# Designing an antibody Fv against a GAF domain

The target is a GAF domain-containing protein from Actinomycetota.

Target sequence: MDERQQLAVEALRNETTLPGLLHAATRELVEVVDGLACTISRVVGDVLIQVAEHARDGRTLVLGHGYLISDFPLTGTALQQAQPKLVSLLDPNPDPREAVLLAELKLDSLLMLPLLGPAGPWGLAEIYVNGRRFDEKDLARAGVVAAAFGERLANLPAPASAR

Starting Fv, numbered sequentially along each chain: VH: QVQLVQSGAEVKKPGASVKVSCKASGYTDDESFVNWMRQAPGQGLEWMGWIIVLDGITKYADKFQGRVTFTLDTSISTAYMELSRLRSDDTAVYYCARINIRRPSETYWGQGTLVTVSS VL: DVVMTQSPLSLPVTLGQPASISCRSSQSLVNPVGNIYLHWYLQKPGQSPQLLIYKVSNRASGVPDRFSGSGSGTDFTLKISRVEAEDVGVYYCMQYFNNRYTFGQGTKLEIK

The two are predicted to dock like this:
Amino acid sequence: MDERQQLAVEALRNETTLPGLLHAATRELVEVVDGLACTISRVVGDVLIQVAEHARDGRTLVLGHGYLISDFPLTGTALQQAQPKLVSLLDPNPDPREAVLLAELKLDSLLMLPLLGPAGPWGLAEIYVNGRRFDEKDLARAGVVAAAFGERLANLPAPASAR
Amino acid sequence: QVQLVQSGAEVKKPGASVKVSCKASGYTDDESFVNWMRQAPGQGLEWMGWIIVLDGITKYADKFQGRVTFTLDTSISTAYMELSRLRSDDTAVYYCARINIRRPSETYWGQGTLVTVSS
Amino acid sequence: DVVMTQSPLSLPVTLGQPASISCRSSQSLVNPVGNIYLHWYLQKPGQSPQLLIYKVSNRASGVPDRFSGSGSGTDFTLKISRVEAEDVGVYYCMQYFNNRYTFGQGTKLEIK
């Protein structure tokens, strides 16, 4: 059980570039929660900009659309509080803004997971699954990977070439 | 308050590369994009892509993928756009801009850099 | 990719008369929560583009009342109720969608 989390953390720690770290993180987040897809978006002011995605089935429906955080109050809350948030169309009263997005993407459930950098929220991981909700075990497993991402992000080696 | 100052005009031959600089002066926060656009003579504006300040994450428009590279030198607050394998139809004025999606009136443009590609 | 199509591409107008510019997108610009990031810029000769209208219909600071924008979905319009000499230049619609910016081809407004 916890061996999968250990493998995910080690995969992130072995990455030496930001693009490599982003790809590894999207992959490992999907794996540790047995999810369908994951996107990672960069926080730039009031904008989320998708910078990586991974889907287990090769799906490309999850797009890195730039969107305003202020258009999604629950996303804003997750980032402000540095706390994960869950949304599911399988629930009777999901957050209406996130529900519209899930319906457009044809996805059932979302785990929003802040990715913390040295100066606070750096980005947001969004993990998706169909046919079920995320539970507390999923939160815990994804949280371990998100913490490892933040640690590795802070410790990435400097580029070898001069700028 | 924010000013974007670009490098001077360039004349290049087909097959060469050009590197245009864009220096930010005045106060800037570290949560912005630098966008690159161009405008060929008698043509409209064309978005080339963006780079996120500080961590250097890039997105390139499909048309330029494989020929354009955006870089940063954060020590001098300067972004660069390099376009390789130049053709005569790359002749254009190249702009950098800091575009604010939420508050578009807080968008700042560089003055433009004319790049002429001729044999 | 979103394609933005402006018409007309050339717009000669008699001073004091109205003008209208159309901008059409190849797909709806309405984001999932109903916002449309469709803007109009004016590029006067020798200048960088200047914002006129943002989010379809909001005038930027200092833009005269004679400019107005409208539209939704895929069809957008910029109107100038009375063209003045200072309005000469190239008008662009620009959109932000799918993490990309796209401009229309431009409409060159000239005084007859």

Every structure and outcome here is computed, and none has been checked by experiment.

## 1. Heavy-chain D55G / light-chain V33A

Q: Heavy-chain D55 forms a salt bridge with target R42, and light-chain V33 contacts target D71, F72 and R97. What if both shrink?

A: The mutant is computed to be unfavorable relative to the starting design, which remains the template. No reliable pose emerges. Losing the salt bridge may matter, but the substitutions are not tested separately.

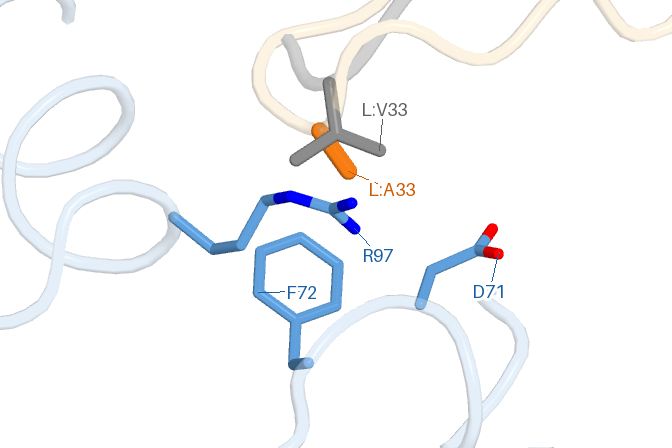
Light-chain V33A (old side chain gray, new orange) beside target D71, F72 and R97 (blue). Throughout, dashed lines are the polar contacts of just the one model drawn; some don't hold up in repeat predictions, and the text doesn't count them.

## 2. Heavy-chain D55S / light-chain V33E

Q: Can serine replace the aspartate facing target R42, while glutamate replaces the valine against target D71, F72 and R97?

A: This is a predicted loss, with no dependable pose. Serine lacks the charge, and glutamate may repel target D71.

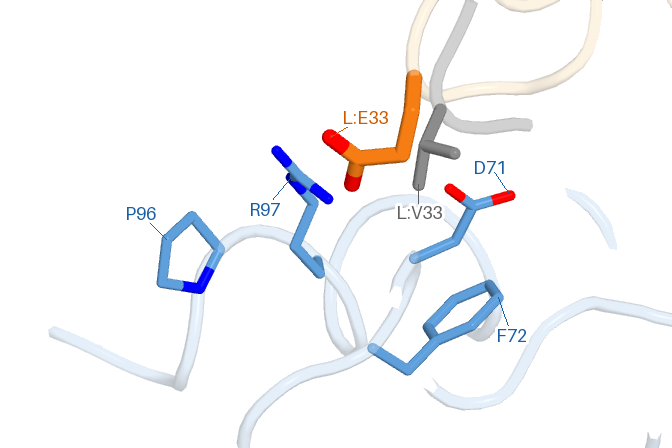
Light-chain V33E, overlaid on the template's pose, with target D71, F72 and R97.

## 3. Heavy-chain S32M / light-chain P32V

Q: Heavy-chain S32 grazes target V44, and light-chain P32 brushes target V100, L101 and E104. What do methionine and valine do here?

A: The prediction is essentially unchanged, so the template stays. Methionine still only grazes target V44, while valine rests against L101 and E104 without evident benefit.

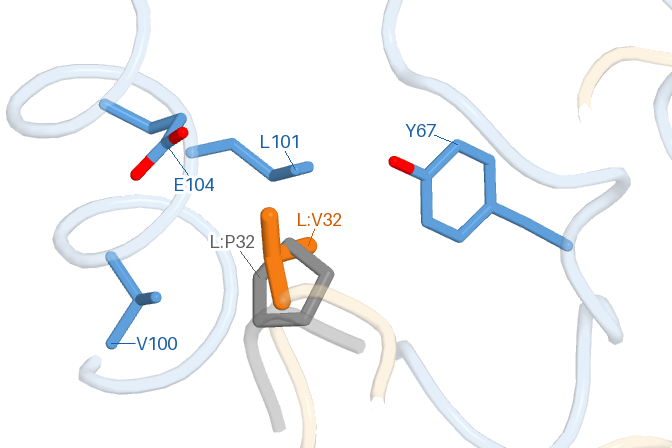
Light-chain P32V with target V100, L101 and E104.

## 4. Heavy-chain D55Q

Q: Can glutamine stand in for the aspartate paired with target R42?

A: The substitution is predicted to destabilize the complex, leaving the pose uncertain. Glutamine can hydrogen-bond but is neutral, which suggests that the charge matters.

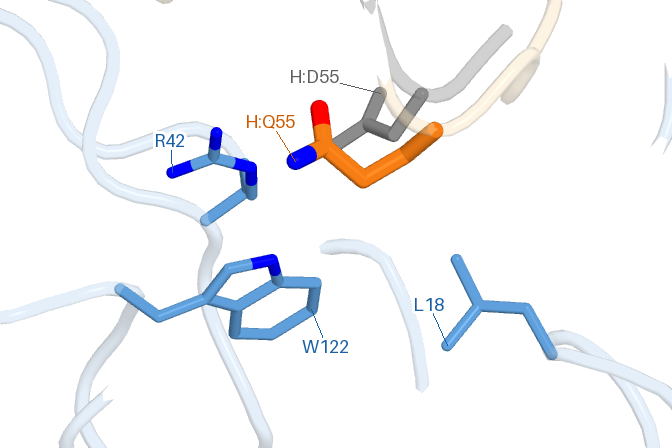
Heavy-chain D55Q with target L18, R42 and W122.

## 5. Light-chain N35I/Y37G

Q: Light-chain N35 and Y37 both hydrogen-bond to target D71, and Y37 also contacts target L68. How do isoleucine and glycine fare?

A: They bring a predicted loss, and the Fv cannot be placed reliably. Neither offers a side-chain hydrogen bond, so target D71 probably loses its partners.

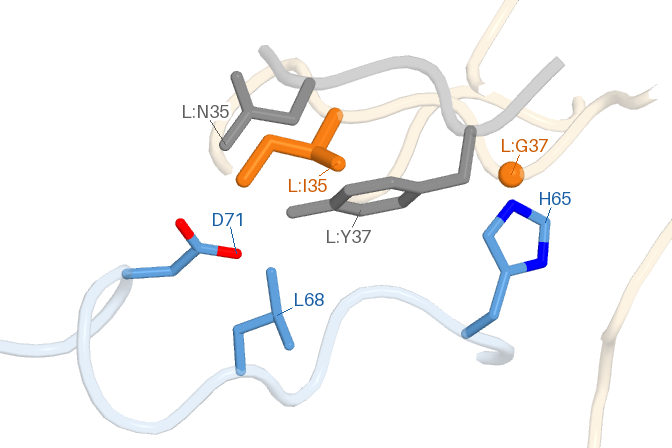
Light-chain N35I/Y37G with target H65, L68 and D71.

## 6. Heavy-chain I57P

Q: In CDR-H2, I57 lies against target L18, V51 and W122. What does proline do there?

A: Proline is computed to be unfavorable and yields no trustworthy pose. It may cover this hydrophobic patch poorly or distort the backbone.

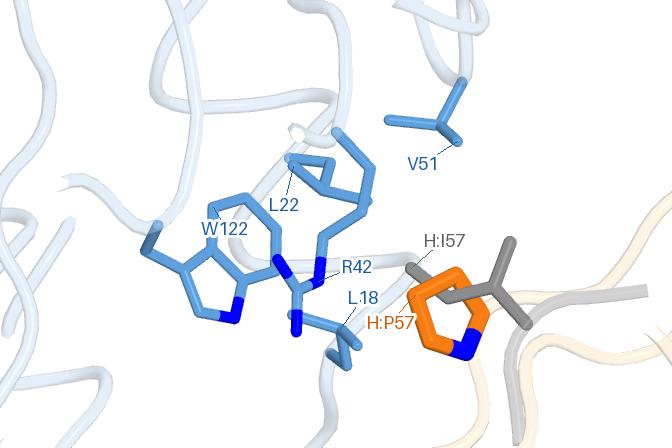
Heavy-chain I57P with target L18, V51 and W122.

## 7. Heavy-chain I57H

Q: Does histidine suit the place where I57 meets target L18, V51 and W122?

A: A predicted loss follows, with the binding mode unresolved. Together with proline, this suggests that the patch prefers a branched aliphatic side chain.

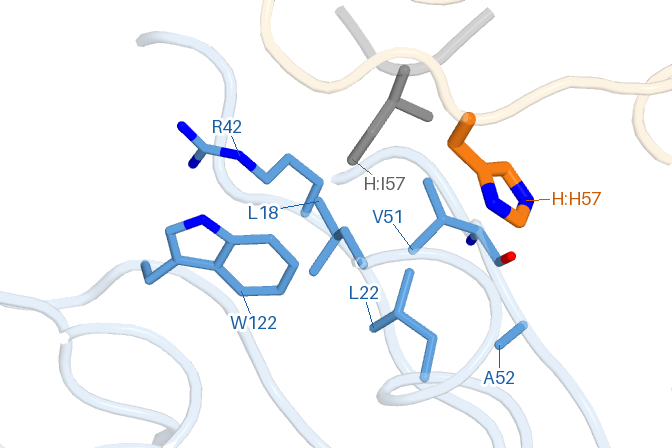
Heavy-chain I57H with target L18, L22, V51 and W122.

## 8. Heavy-chain E31M

Q: In CDR-H1, E31 leans on target V44. What happens with a nonpolar methionine instead?

A: Methionine is predicted to destabilize the complex. No reliable pose results, and the original contact does not explain why.

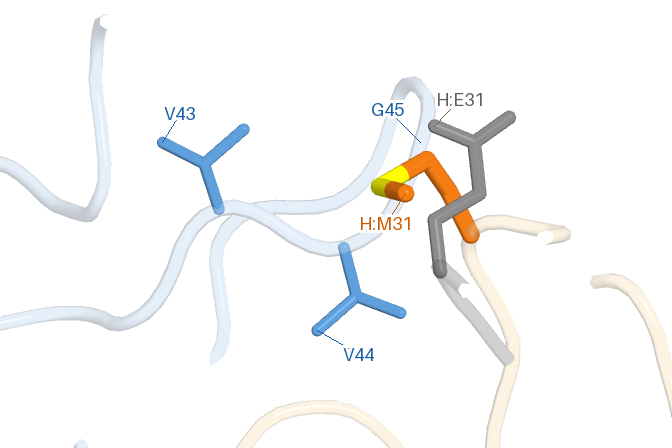
Heavy-chain E31M, overlaid on the template's pose, with target V43, V44 and G45.

## 9. Heavy-chain E31Q / light-chain V33F

Q: What if the glutamate beside target V44 turns neutral, and the valine against target D71, F72 and R97 turns aromatic?

A: The pair is computed to be unfavorable, and its placement is uncertain. Phenylalanine may crowd its site, or the glutamate's charge may matter.

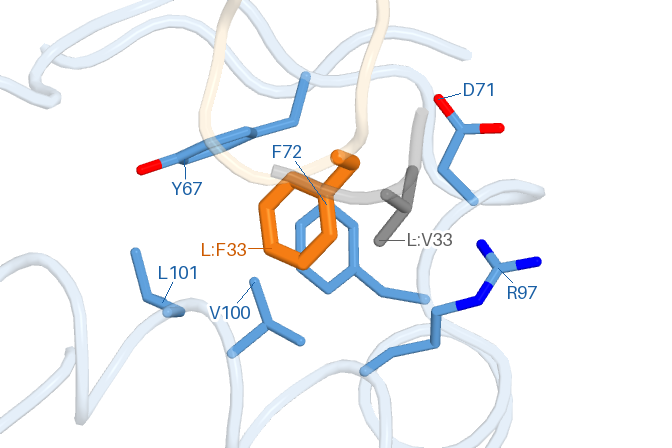
Light-chain V33F with target D71, F72 and R97.

## 10. Heavy-chain D55F / light-chain N99W

Q: Heavy-chain D55 pairs with target R42. Light-chain N99 contacts target I49 and H65 and hydrogen-bonds to the G64 backbone. Can aromatic rings serve instead?

A: The result is a predicted loss without a settled pose. Removing the salt bridge could account for it, so tryptophan's effect is unclear.

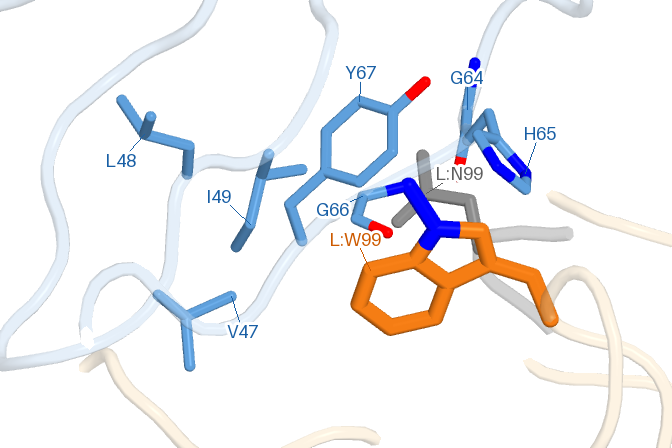
Light-chain N99W with target I49, G64 and H65.

## 11. Heavy-chain D55T / light-chain Y96T

Q: Light-chain Y96 rests on target G66 and hydrogen-bonds to its backbone. What if threonine replaces both it and the aspartate facing target R42?

A: This mutant is predicted to destabilize the complex, and its contacts cannot be assigned. Every mutant lacking heavy-chain D55 has fared worse, so light-chain Y96T need not be responsible.

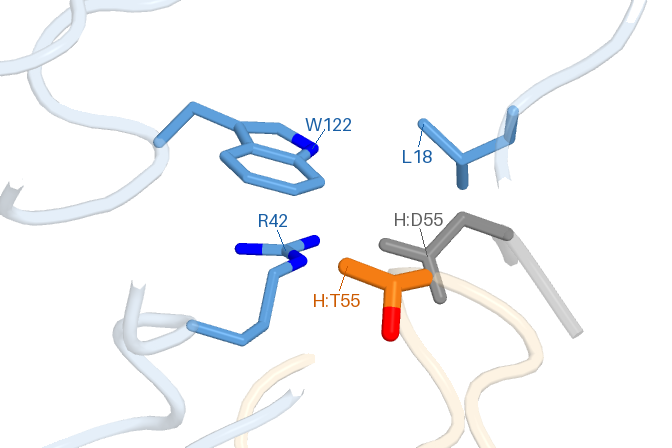
Heavy-chain D55T, overlaid on the template's pose, with target L18, R42 and W122.

## 12. Light-chain V33A/Y96S

Q: Light-chain V33 contacts target D71, F72 and R97, while light-chain Y96 engages target G66. What if both get smaller?

A: The outcome is a large predicted gain, and this mutant becomes the template. Alanine keeps target D71 and R97, while serine only brushes H65. Light-chain P32 now meets target F72, and light-chain F97 meets target G64. Smaller side chains may let both loops settle closer, though neither substitution can be credited alone. Mutant 1's loss now looks more attributable to heavy-chain D55G.

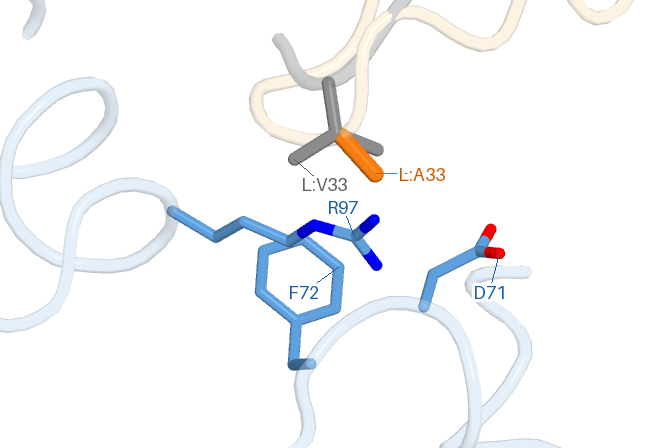
Light-chain V33A with target D71, F72 and R97.

## 13. Heavy-chain S32R

Q: Heavy-chain S32 hardly reaches target V44. What does a long, charged arginine do?

A: It is computed to be unfavorable and is dropped. Arginine contacts target V44, and heavy-chain D55 gains target L18, so the contacts do not explain the loss.

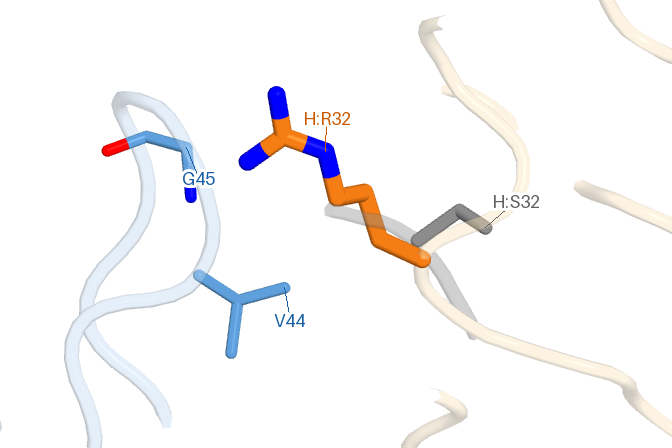
Heavy-chain S32R with target V44 and G45.

## 14. Light-chain F97Y

Q: In CDR-L3, F97 lies against target L63 and G64 and shares a backbone hydrogen bond with target H65. Does adding a hydroxyl matter?

A: Tyrosine is predicted to stabilize the complex and joins the template. It rests against target H65 in place of the earlier contacts, while light-chain N99 loses H65. A more polar ring may suit that histidine.

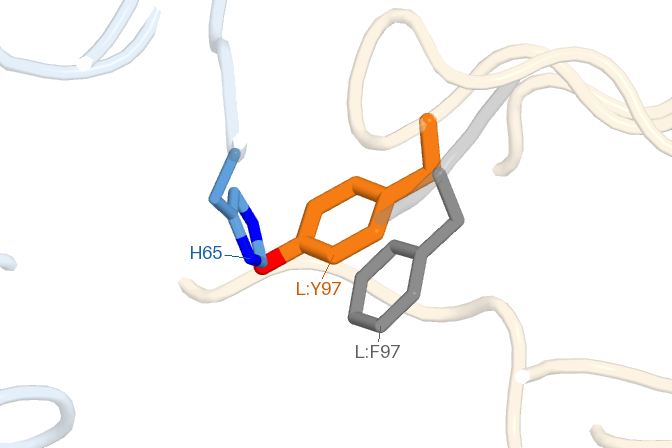
Light-chain F97Y with target H65, the previous binder overlaid on the new pose.

## 15. Heavy-chain S32I/G56F

Q: Heavy-chain S32 skims target V44, and heavy-chain G56 has no consistent target contact. What does hydrophobic bulk at both positions bring?

A: It brings a large predicted loss, so the template stays. Isoleucine still only skims target V44, while phenylalanine reaches P159 and S161. CDR-H2 may need glycine's backbone freedom, but neither substitution is isolated.

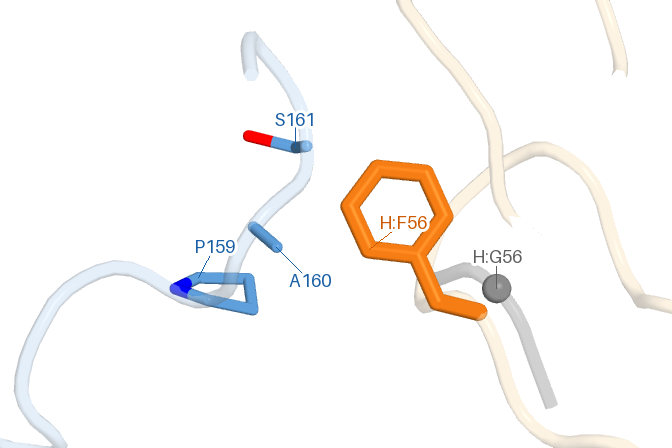
Heavy-chain G56F with target P159, A160 and S161.

## 16. Heavy-chain I52L

Q: In CDR-H2, I52 contacts target R42 and V44. What changes with its isomer, leucine?

A: Leucine is computed to be favorable and enters the template. The pose shifts, with leucine keeping target R42 but leaving V44. Heavy-chain F33 and W50 gain target H65 while losing V44 and I49, respectively. Heavy-chain L54 gains target R42, and heavy-chain E31 loses target G45. The benefit probably comes from this wider repacking.

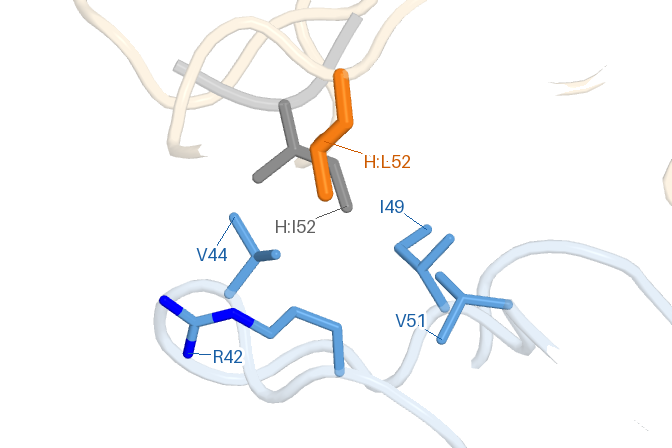
Heavy-chain I52L with target R42, V44, I49 and V51.

## 17. Light-chain P32V

Q: Light-chain P32 now sits against target L63, F72, V100 and L101. How does valine fare in this setting?

A: Valine is predicted to destabilize the complex and is not kept. It trades target L63 for E104. Heavy-chain D55 and I57 lose target L18 and L22, respectively, and light-chain A33 loses target R97. The same substitution was tolerated in mutant 3, so proline's rigidity may matter only once it is closely packed.

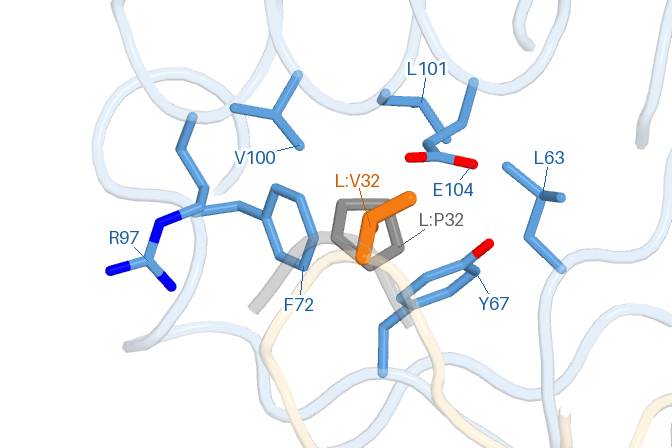
Light-chain P32V with target L63, F72, V100, L101 and E104.

## What the predictions favor

The best design is mutant 16, carrying heavy-chain I52L and light-chain V33A/Y96S/F97Y. It is a large predicted gain over the start, with a confidently modelled interface.

Final Fv: VH: QVQLVQSGAEVKKPGASVKVSCKASGYTDDESFVNWMRQAPGQGLEWMGWILVLDGITKYADKFQGRVTFTLDTSISTAYMELSRLRSDDTAVYYCARINIRRPSETYWGQGTLVTVSS VL: DVVMTQSPLSLPVTLGQPASISCRSSQSLVNPAGNIYLHWYLQKPGQSPQLLIYKVSNRASGVPDRFSGSGSGTDFTLKISRVEAEDVGVYYCMQSYNNRYTFGQGTKLEIK

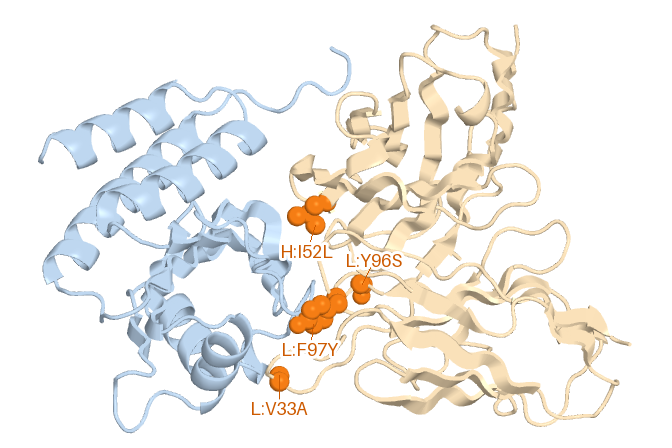
The final complex, with the target pale blue, the binder pale orange and side chains that differ from the start as orange spheres.

On the heavy chain, the predictions favor aspartate at 55 to pair with target R42, leucine at 52 against the same arginine, and isoleucine at 57 on target L18, L22 and V51. Glutamate is preferred at 31, beside target V44. Heavy-chain I101 covers target V44, V47 and I49, and heavy-chain R102 forms a salt bridge with target D46, though neither is varied.

On the light chain, they favor proline at 32 against the hydrophobic patch around target F72, small residues at 33 and 96 together, and tyrosine at 97. In the final pose, the backbones of light-chain S96 and Y97 hydrogen-bond to the backbone of target H65, and Y97 also engages target L63 and G64. Hydrogen-bonding side chains appear useful at light-chain 35 and 37, which are tested only together and end up facing target D71 and the G66 backbone.

The predictions disfavor neutralizing heavy-chain D55, placing proline or histidine at heavy-chain 57, placing arginine at heavy-chain 32, and enlarging heavy-chain 32 and 56 together. Added contacts alone do not ensure a predicted gain: here the gains come from smaller or closely related side chains.